Editing a helical minibinder against a nucleotidyltransferase domain

The target was a nucleotidyltransferase domain-containing protein from the TACK group of archaea, possibly represented here by a single domain. Its site was a largely helical surface, edged by strand residues, where nonpolar side chains lay among polar and charged ones.

Target sequence: MKISYHRVSVEDVSRKLREILSGIAGVKIAVLFGSVLRRNIVRDLDVGIVMEPEPDLKELIKVSNAIEDELGIPVDLVPLRRTPPKLRLKALSSGRRLVVRDQMLYAFLLSEALSETVDVDLKLKYMHAKF

Starting binder sequence: MEELLEDFRRRFVRALDELDDDDDEDIEEAFKEFFIEFVEVLADRYPGIDNEEFIDMALKFFDFLSRKFDEAVRRRRQ

The two are predicted to dock like this:
């Protein structure tokens, strides 16, 4: 068995992903995040996505497989509205943008992800301080 | 565009000084209000802005607000 390592710049991967994802009308936001931002050899690509209407699992698998067929690299589509707030915050603040069809939605999701993350941290802090 | 960013940075620092004795929830609310206002003014003032440039500016202000929030929370902790 042969494992293919691609010396793929994030620019090349981003360009191809932009082309594919821009062809999907329901995709409002897509960001590339995870190990590909730090490494030039990866087994898969993490793509955070916001779709309207919100996709079910079957839709996510279908889109992920279609992208994988085009790229030859497995793609993990992560629905950002349903991820933990810390991961959503990292994806939106530090991810590489592929598709942004609604920039105000992007900004609101970023703000809400921080607010949810801070609320969890503050609640833990207050619980400890009351002891 | 940089002038707008600097104006909002100064306005937030002033607002933090007025909230100095309030709890962390008030500071978080100010963070959210200032961030949303910034992005709304940015979009209104620069209607031809492309999405990439808009998000880059929004993230610059977001990073600034995040640093000031952490500083303010640490200061209140003693």
């Amino acid at each position: 068995m042969k494992i293919s390592y691609h010396r793929v710049s994030v620019e090349d991967v981003s360009r191809k992903l932009r082309e594919i994802l821009s062809g999907i009308a329901g995709v409002k936001i897509a960001v590339l995040f995870g190990s590909v931002l730090r490494r030039n050899i990866v087994r898969d690509l993490d793509v955070g996505i916001v779709m309207e209407p919100e996709p079910d699992l079957k839709e996510l698998i279908k889109v992920s497989n279609a992208i994988e067929d085009e790229l030859g690299i497995p793609v993990d589509l992560v629905p950002l509205r349903r991820t933990p707030p810390k991961l959503r915050l990292k994806a939106l603040s530090s991810g590489r943008r592929l598709v942004v069809r609604d920039q105000m939605l992007y900004a609101f999701l970023l703000s809400e992800a921080l607010s949810e993350t801070v609320d969890v941290d503050l609640k833990l802090k207050y619980m400890h301080a009351k002891f | 565009m940089e002038e707008l960013l600097e104006d909002f940075r100064r306005r937030f620092v002033r607002a933090l000084d007025e909230l100095d004795d309030d709890d962390d929830e008030d500071i978080e609310e100010a963070f959210k209000e200032f961030f949303i206002e910034f992005v709304e003014v940015l979009a209104d003032r620069y209607p031809g802005i492309d999405n990439e440039e808009f998000i880059d500016m929004a993230l610059k202000f977001f990073d600034f607000l995040s640093r000031k929030f952490d500083e303010a929370v640490r200061r209140r902790r003693q």

The 78-residue binder met this site with its second and third helices. All structures were computed, and every outcome was judged from those models rather than measured. In each round, a script edited the best design so far, called the parent.

The first round tested V39L in the binder's second helix, where valine rested against target M104 and A107. The predicted effect was negative. The variant could not be placed reliably on the target, and a plausible inference is that leucine needed more room than this spot offered.

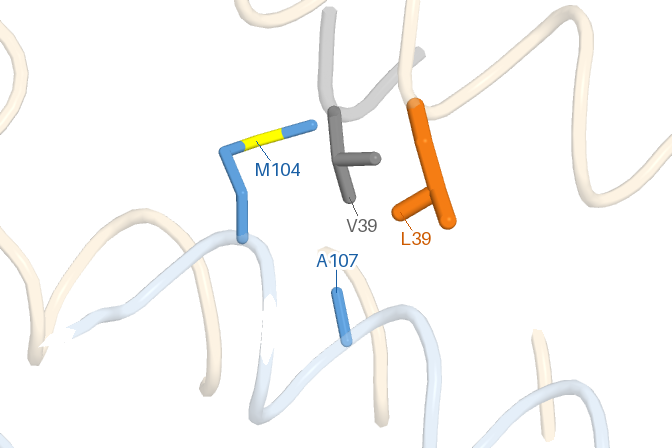
V39L is shown with target M104 and A107, with the old side chain gray, the new one orange and target residues blue. Throughout, dashed lines are the polar contacts of just the one model drawn; the text follows the consensus of the predictions, so the two can differ.

Round two made V73T in the third helix, replacing a valine that only grazed target K125. The predicted effect was neutral, and the parent stayed. Threonine made no consistent target contact, so this similarly sized replacement probably had little to disturb.

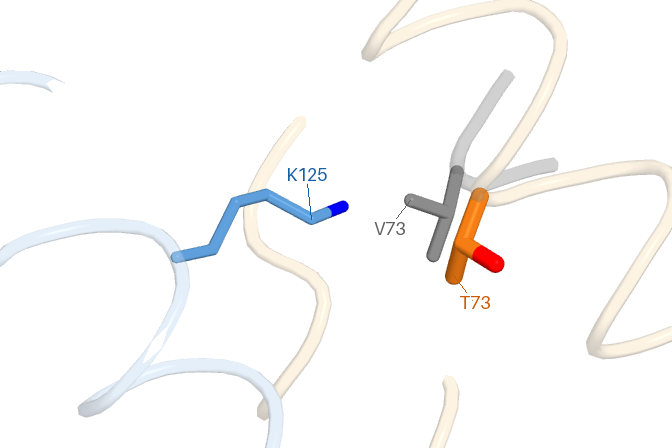
V73T is shown with target K125.

Round three combined E28F+F54D. Binder E28 hydrogen-bonded to target S115 and touched V118, close to the like-charged D119, while binder F54 lay against target Q103 and M104. The pair had a strongly negative predicted effect, leaving no dependable binding arrangement. Burying aspartate in place of an aromatic ring could be costly, as could removing a hydrogen bond, but the two edits could not be separated.

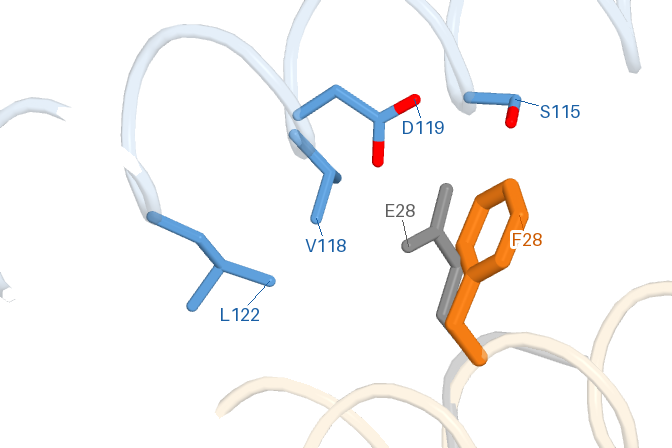
E28F is shown with target S115, V118, D119 and L122, with the variant superimposed on the parent's pose.

In round four, D24W replaced a second-helix aspartate that touched target L122 and formed a salt bridge with K125. Its predicted effect was negative, and the binder's placement became uncertain. Tryptophan cannot preserve that charge pairing, and its bulk may also have been awkward.

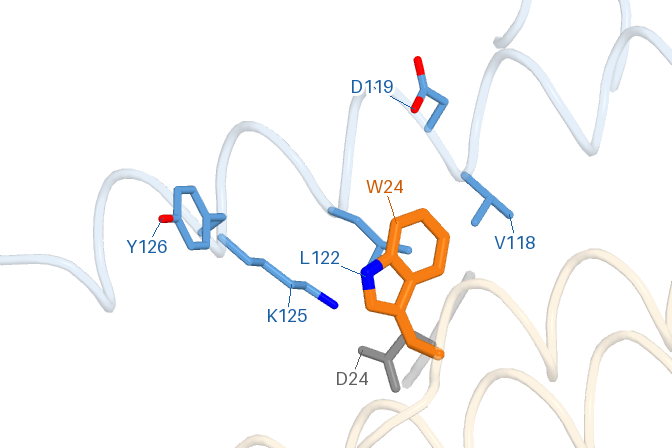
D24W is shown with target V118, D119, L122, K125 and Y126.

Round five introduced F62T in the third helix, where phenylalanine met target L89, L110 and L114. Here the predicted effect was negative, with no trustworthy model of the complex. A short, partly polar side chain probably covered these three leucines poorly.

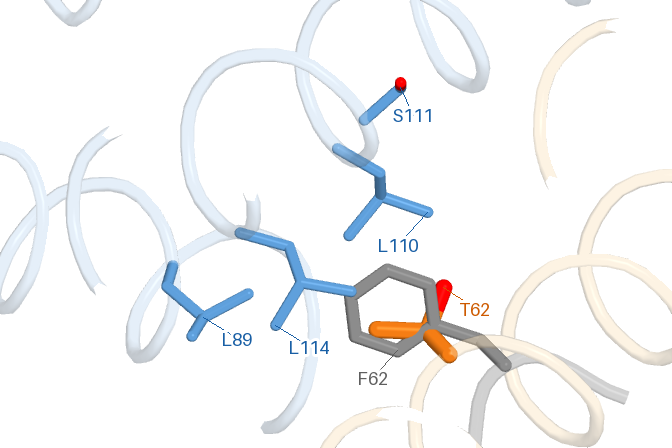
F62T is shown with target L89, L110, S111 and L114.

The sixth round made A43N in the second helix, where alanine only brushed target Q103 and M104. The predicted effect was positive, and this variant became the parent. Asparagine hydrogen-bonded to Q103 and lay against M104. Its longer side chain apparently bridged a gap while offering an amide partner to the glutamine.

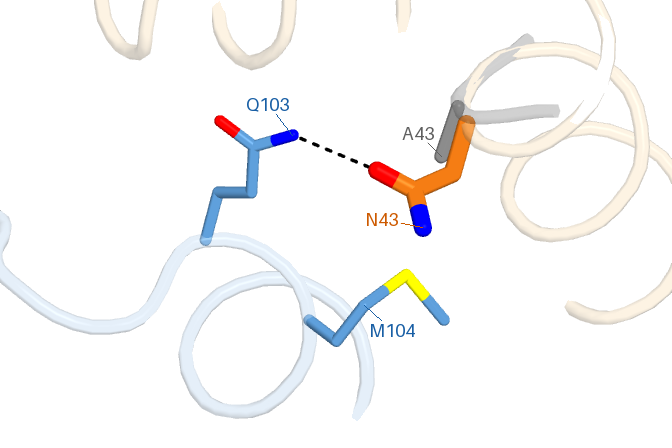
A43N is shown with target Q103 and M104.

Round seven paired V39F+F54M. Binder V39 contacted target M104 and A107, and binder F54 contacted Q103 and M104. Together the edits had a large negative predicted effect, and no reliable pose emerged. Crowding at position 39 would agree with the leucine result, although losing the ring at 54 might also have mattered.

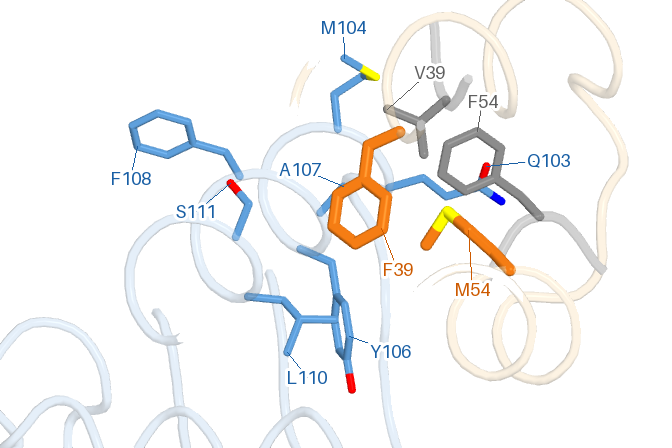
V39F+F54M is shown with target Q103, M104, Y106, A107, F108, L110 and S111.

Round eight changed two third-helix residues with L59F+S66D. Leucine sat against target S93 and L110, whereas serine scarcely reached L114. The predicted effect was strongly negative. With the binder's position unresolved, an oversized ring and a charge beside a target leucine both remained possible causes.

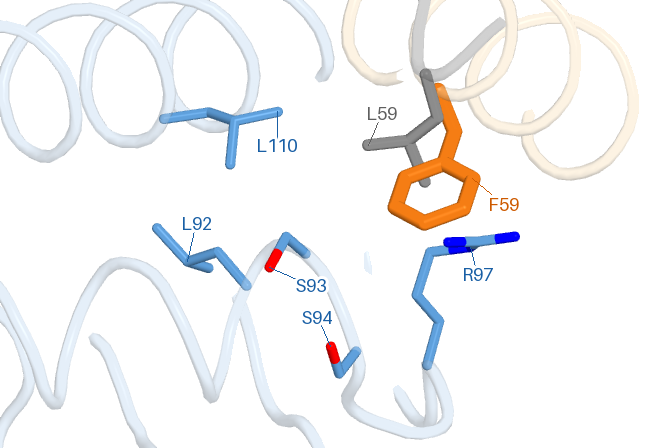
L59F is shown with target L92, S93, S94, R97 and L110.

In round nine, F31L+K32L altered second-helix neighbors, a phenylalanine touching target L114 and a lysine salt-bridged to E112. This combination had a negative predicted effect. Binder L31 still met L114, and binder L32 lay against target S111 and S115, but the salt bridge was gone. Binder E28 also lost its packing against S115. Exchanging a charge pair for nonpolar contact with serines may have been a poor trade, though neither edit was tested alone.

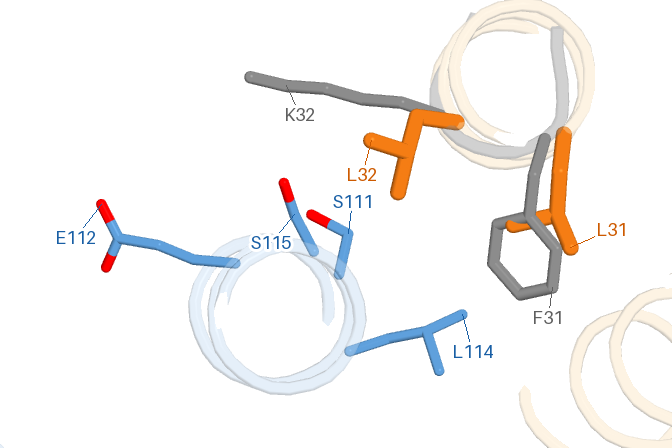
F31L+K32L is shown with target S111, E112, L114 and S115.

Round ten tested E40R+F62Y. The second-helix glutamate made only glancing contact with target M104, while the phenylalanine lay against L89, L110 and L114. The predicted effect was negative and large, and the complex could not be modelled with confidence. Tyrosine may have pushed a hydroxyl into nonpolar surroundings, but the charge reversal at 40 could have contributed.

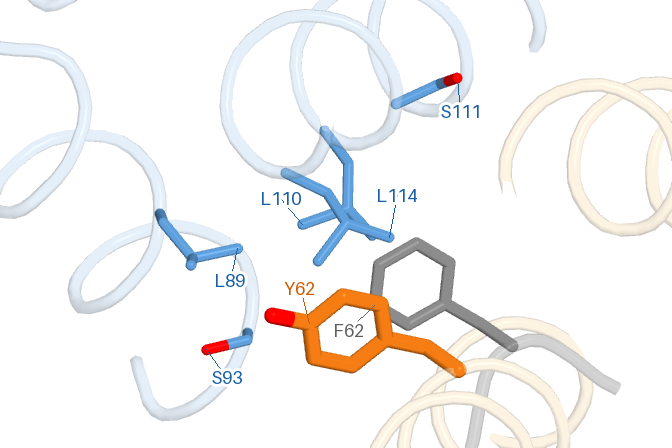
F62Y is shown with target L89, S93, L110, S111 and L114.

Round eleven made F62M, again replacing the ring that contacted target L89, L110 and L114. A positive predicted effect made this the new parent. Methionine touched L110 and L114, and binder F54 gained contact with target A107. Meanwhile, binder E28, V39 and N51 lost packing against target S115, M104 and Q103, respectively. A flexible nonpolar chain may have let the helices settle differently while covering the leucines better than threonine could.

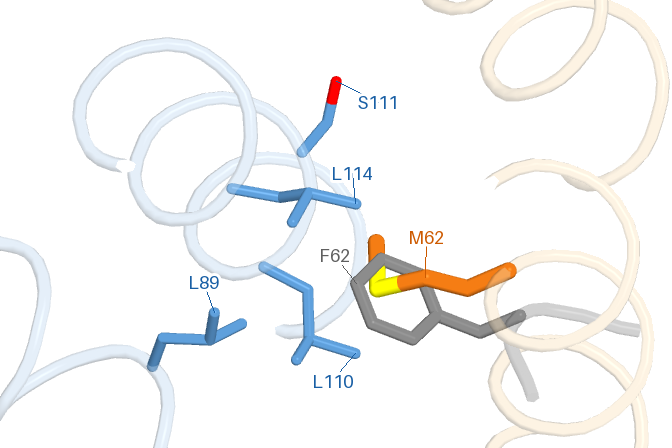
F62M is shown with target L89, L110, S111 and L114.

The twelfth round combined E28K+N51T. Binder E28 hydrogen-bonded to target S115 and touched V118 near D119, while N51, in the third helix, touched target V100 and hydrogen-bonded to its backbone. The predicted effect was positive, and both edits were carried forward. Lysine contacted V118 and D119, forming a salt bridge with the latter, while threonine retained contact with V100 and hydrogen-bonded to Q103. Binder E25 now lay near the like-charged D119. Replacing repulsion with attraction at 28 was a plausible benefit, but the gain belonged to the pair.

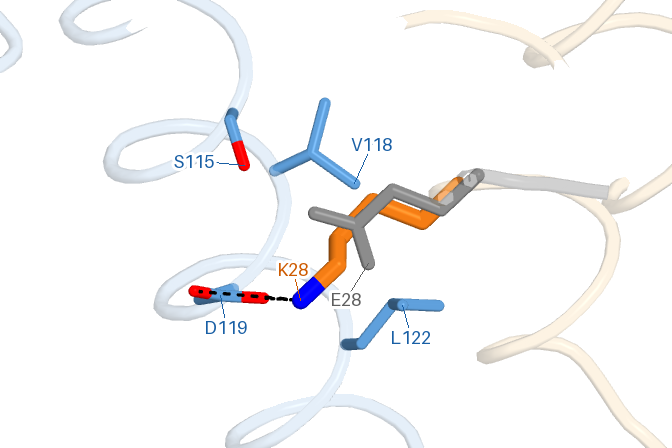
E28K is shown with target S115, V118, D119 and L122.

Round thirteen revisited those positions with K28N+T51S. The lysine met target V118 and D119, and the threonine met V100 and Q103. The predicted effect was neutral, so the parent was retained. Asparagine touched V118 and hydrogen-bonded to the backbone of target S115, serine preserved threonine's contacts, and binder F31 lost contact with target L114. The salt bridge thus appeared dispensable, suggesting that removing the acid at 28 may have mattered more than adding a base.

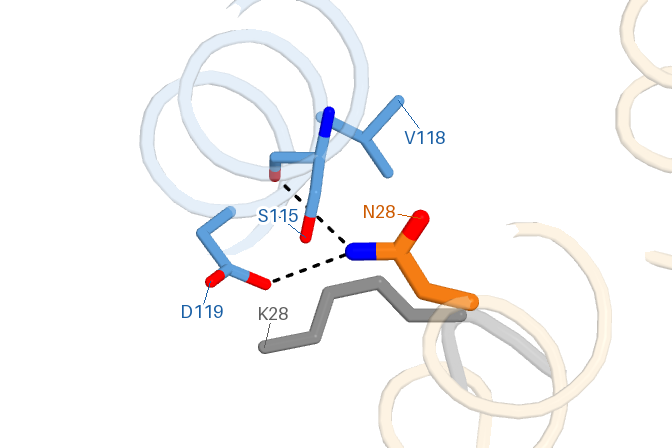
K28N is shown with target S115, V118 and D119.

In round fourteen, I55N replaced a third-helix isoleucine nestled against target R97, V100 and Y106. This single edit had a strongly negative predicted effect and left the pose uncertain. An amide was probably a poor substitute for hydrocarbon against valine, the tyrosine ring and the nonpolar stem of arginine.

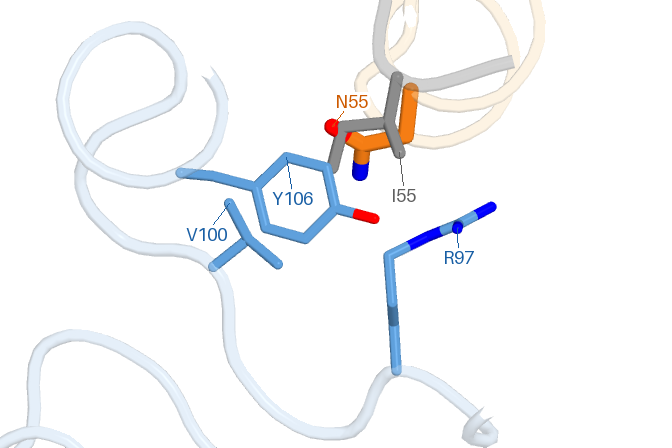
I55N is shown with target R97, V100 and Y106.

Round fifteen made F31M, at the phenylalanine touching target L114. The predicted effect proved positive, and the variant became the parent. Methionine touched the same leucine, so the contacts alone did not explain the gain. Its flexibility may have allowed a better fit.

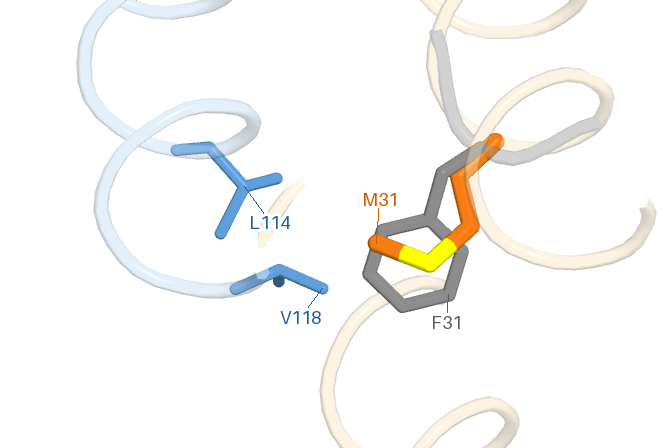
F31M is shown with target L114 and V118.

Round sixteen tested E40H, at the glutamate that just reached target M104. The predicted effect was neutral, and the edit was not kept. Histidine rested more fully against M104, but that added contact apparently offered little net benefit.

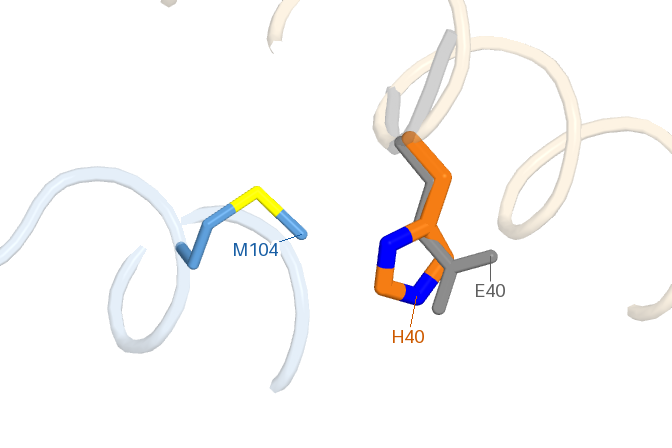
E40H is shown with target M104.

The best design was therefore the parent from round fifteen, carrying E28K+F31M+A43N+N51T+F62M. Its predicted binding was far better than that of the start, and its interface was modelled with confidence.

Final binder sequence: MEELLEDFRRRFVRALDELDDDDDEDIKEAMKEFFIEFVEVLNDRYPGIDTEEFIDMALKFMDFLSRKFDEAVRRRRQ

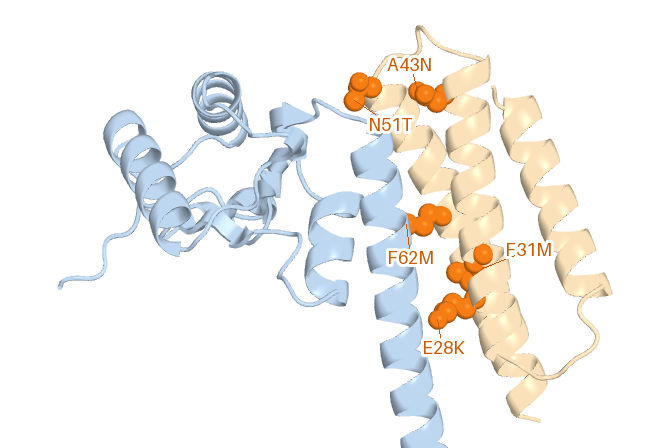
The whole final complex is shown with the target pale blue, the binder pale orange and side chains that differ from the start as orange spheres.

For this target, the predictions favored a closely fitted nonpolar center. They preferred methionine at binder positions 31 and 62, against target L114 and the L89/L110/L114 patch, respectively. They also supported isoleucine at 55, against target R97, V100 and Y106, and a small valine at 39, opposite A107. Binder F35, F54, L59 and F69 completed this surface, although none was tested alone.

Around that center, the predictions favored complementary polar groups: asparagine at binder 43 and threonine or serine at 51 for target Q103, lysine or asparagine at 28 near D119, and aspartate at 24 for K125. The final model also paired binder K32 with target E112, and the untested binder E52 and D56 with target R97. Positions 40 and 73 tolerated histidine and threonine without gain. The predictions argued against extra bulk at 39, short polar side chains at 55 or 62, and trading the salt bridge at 24 for a large aromatic ring.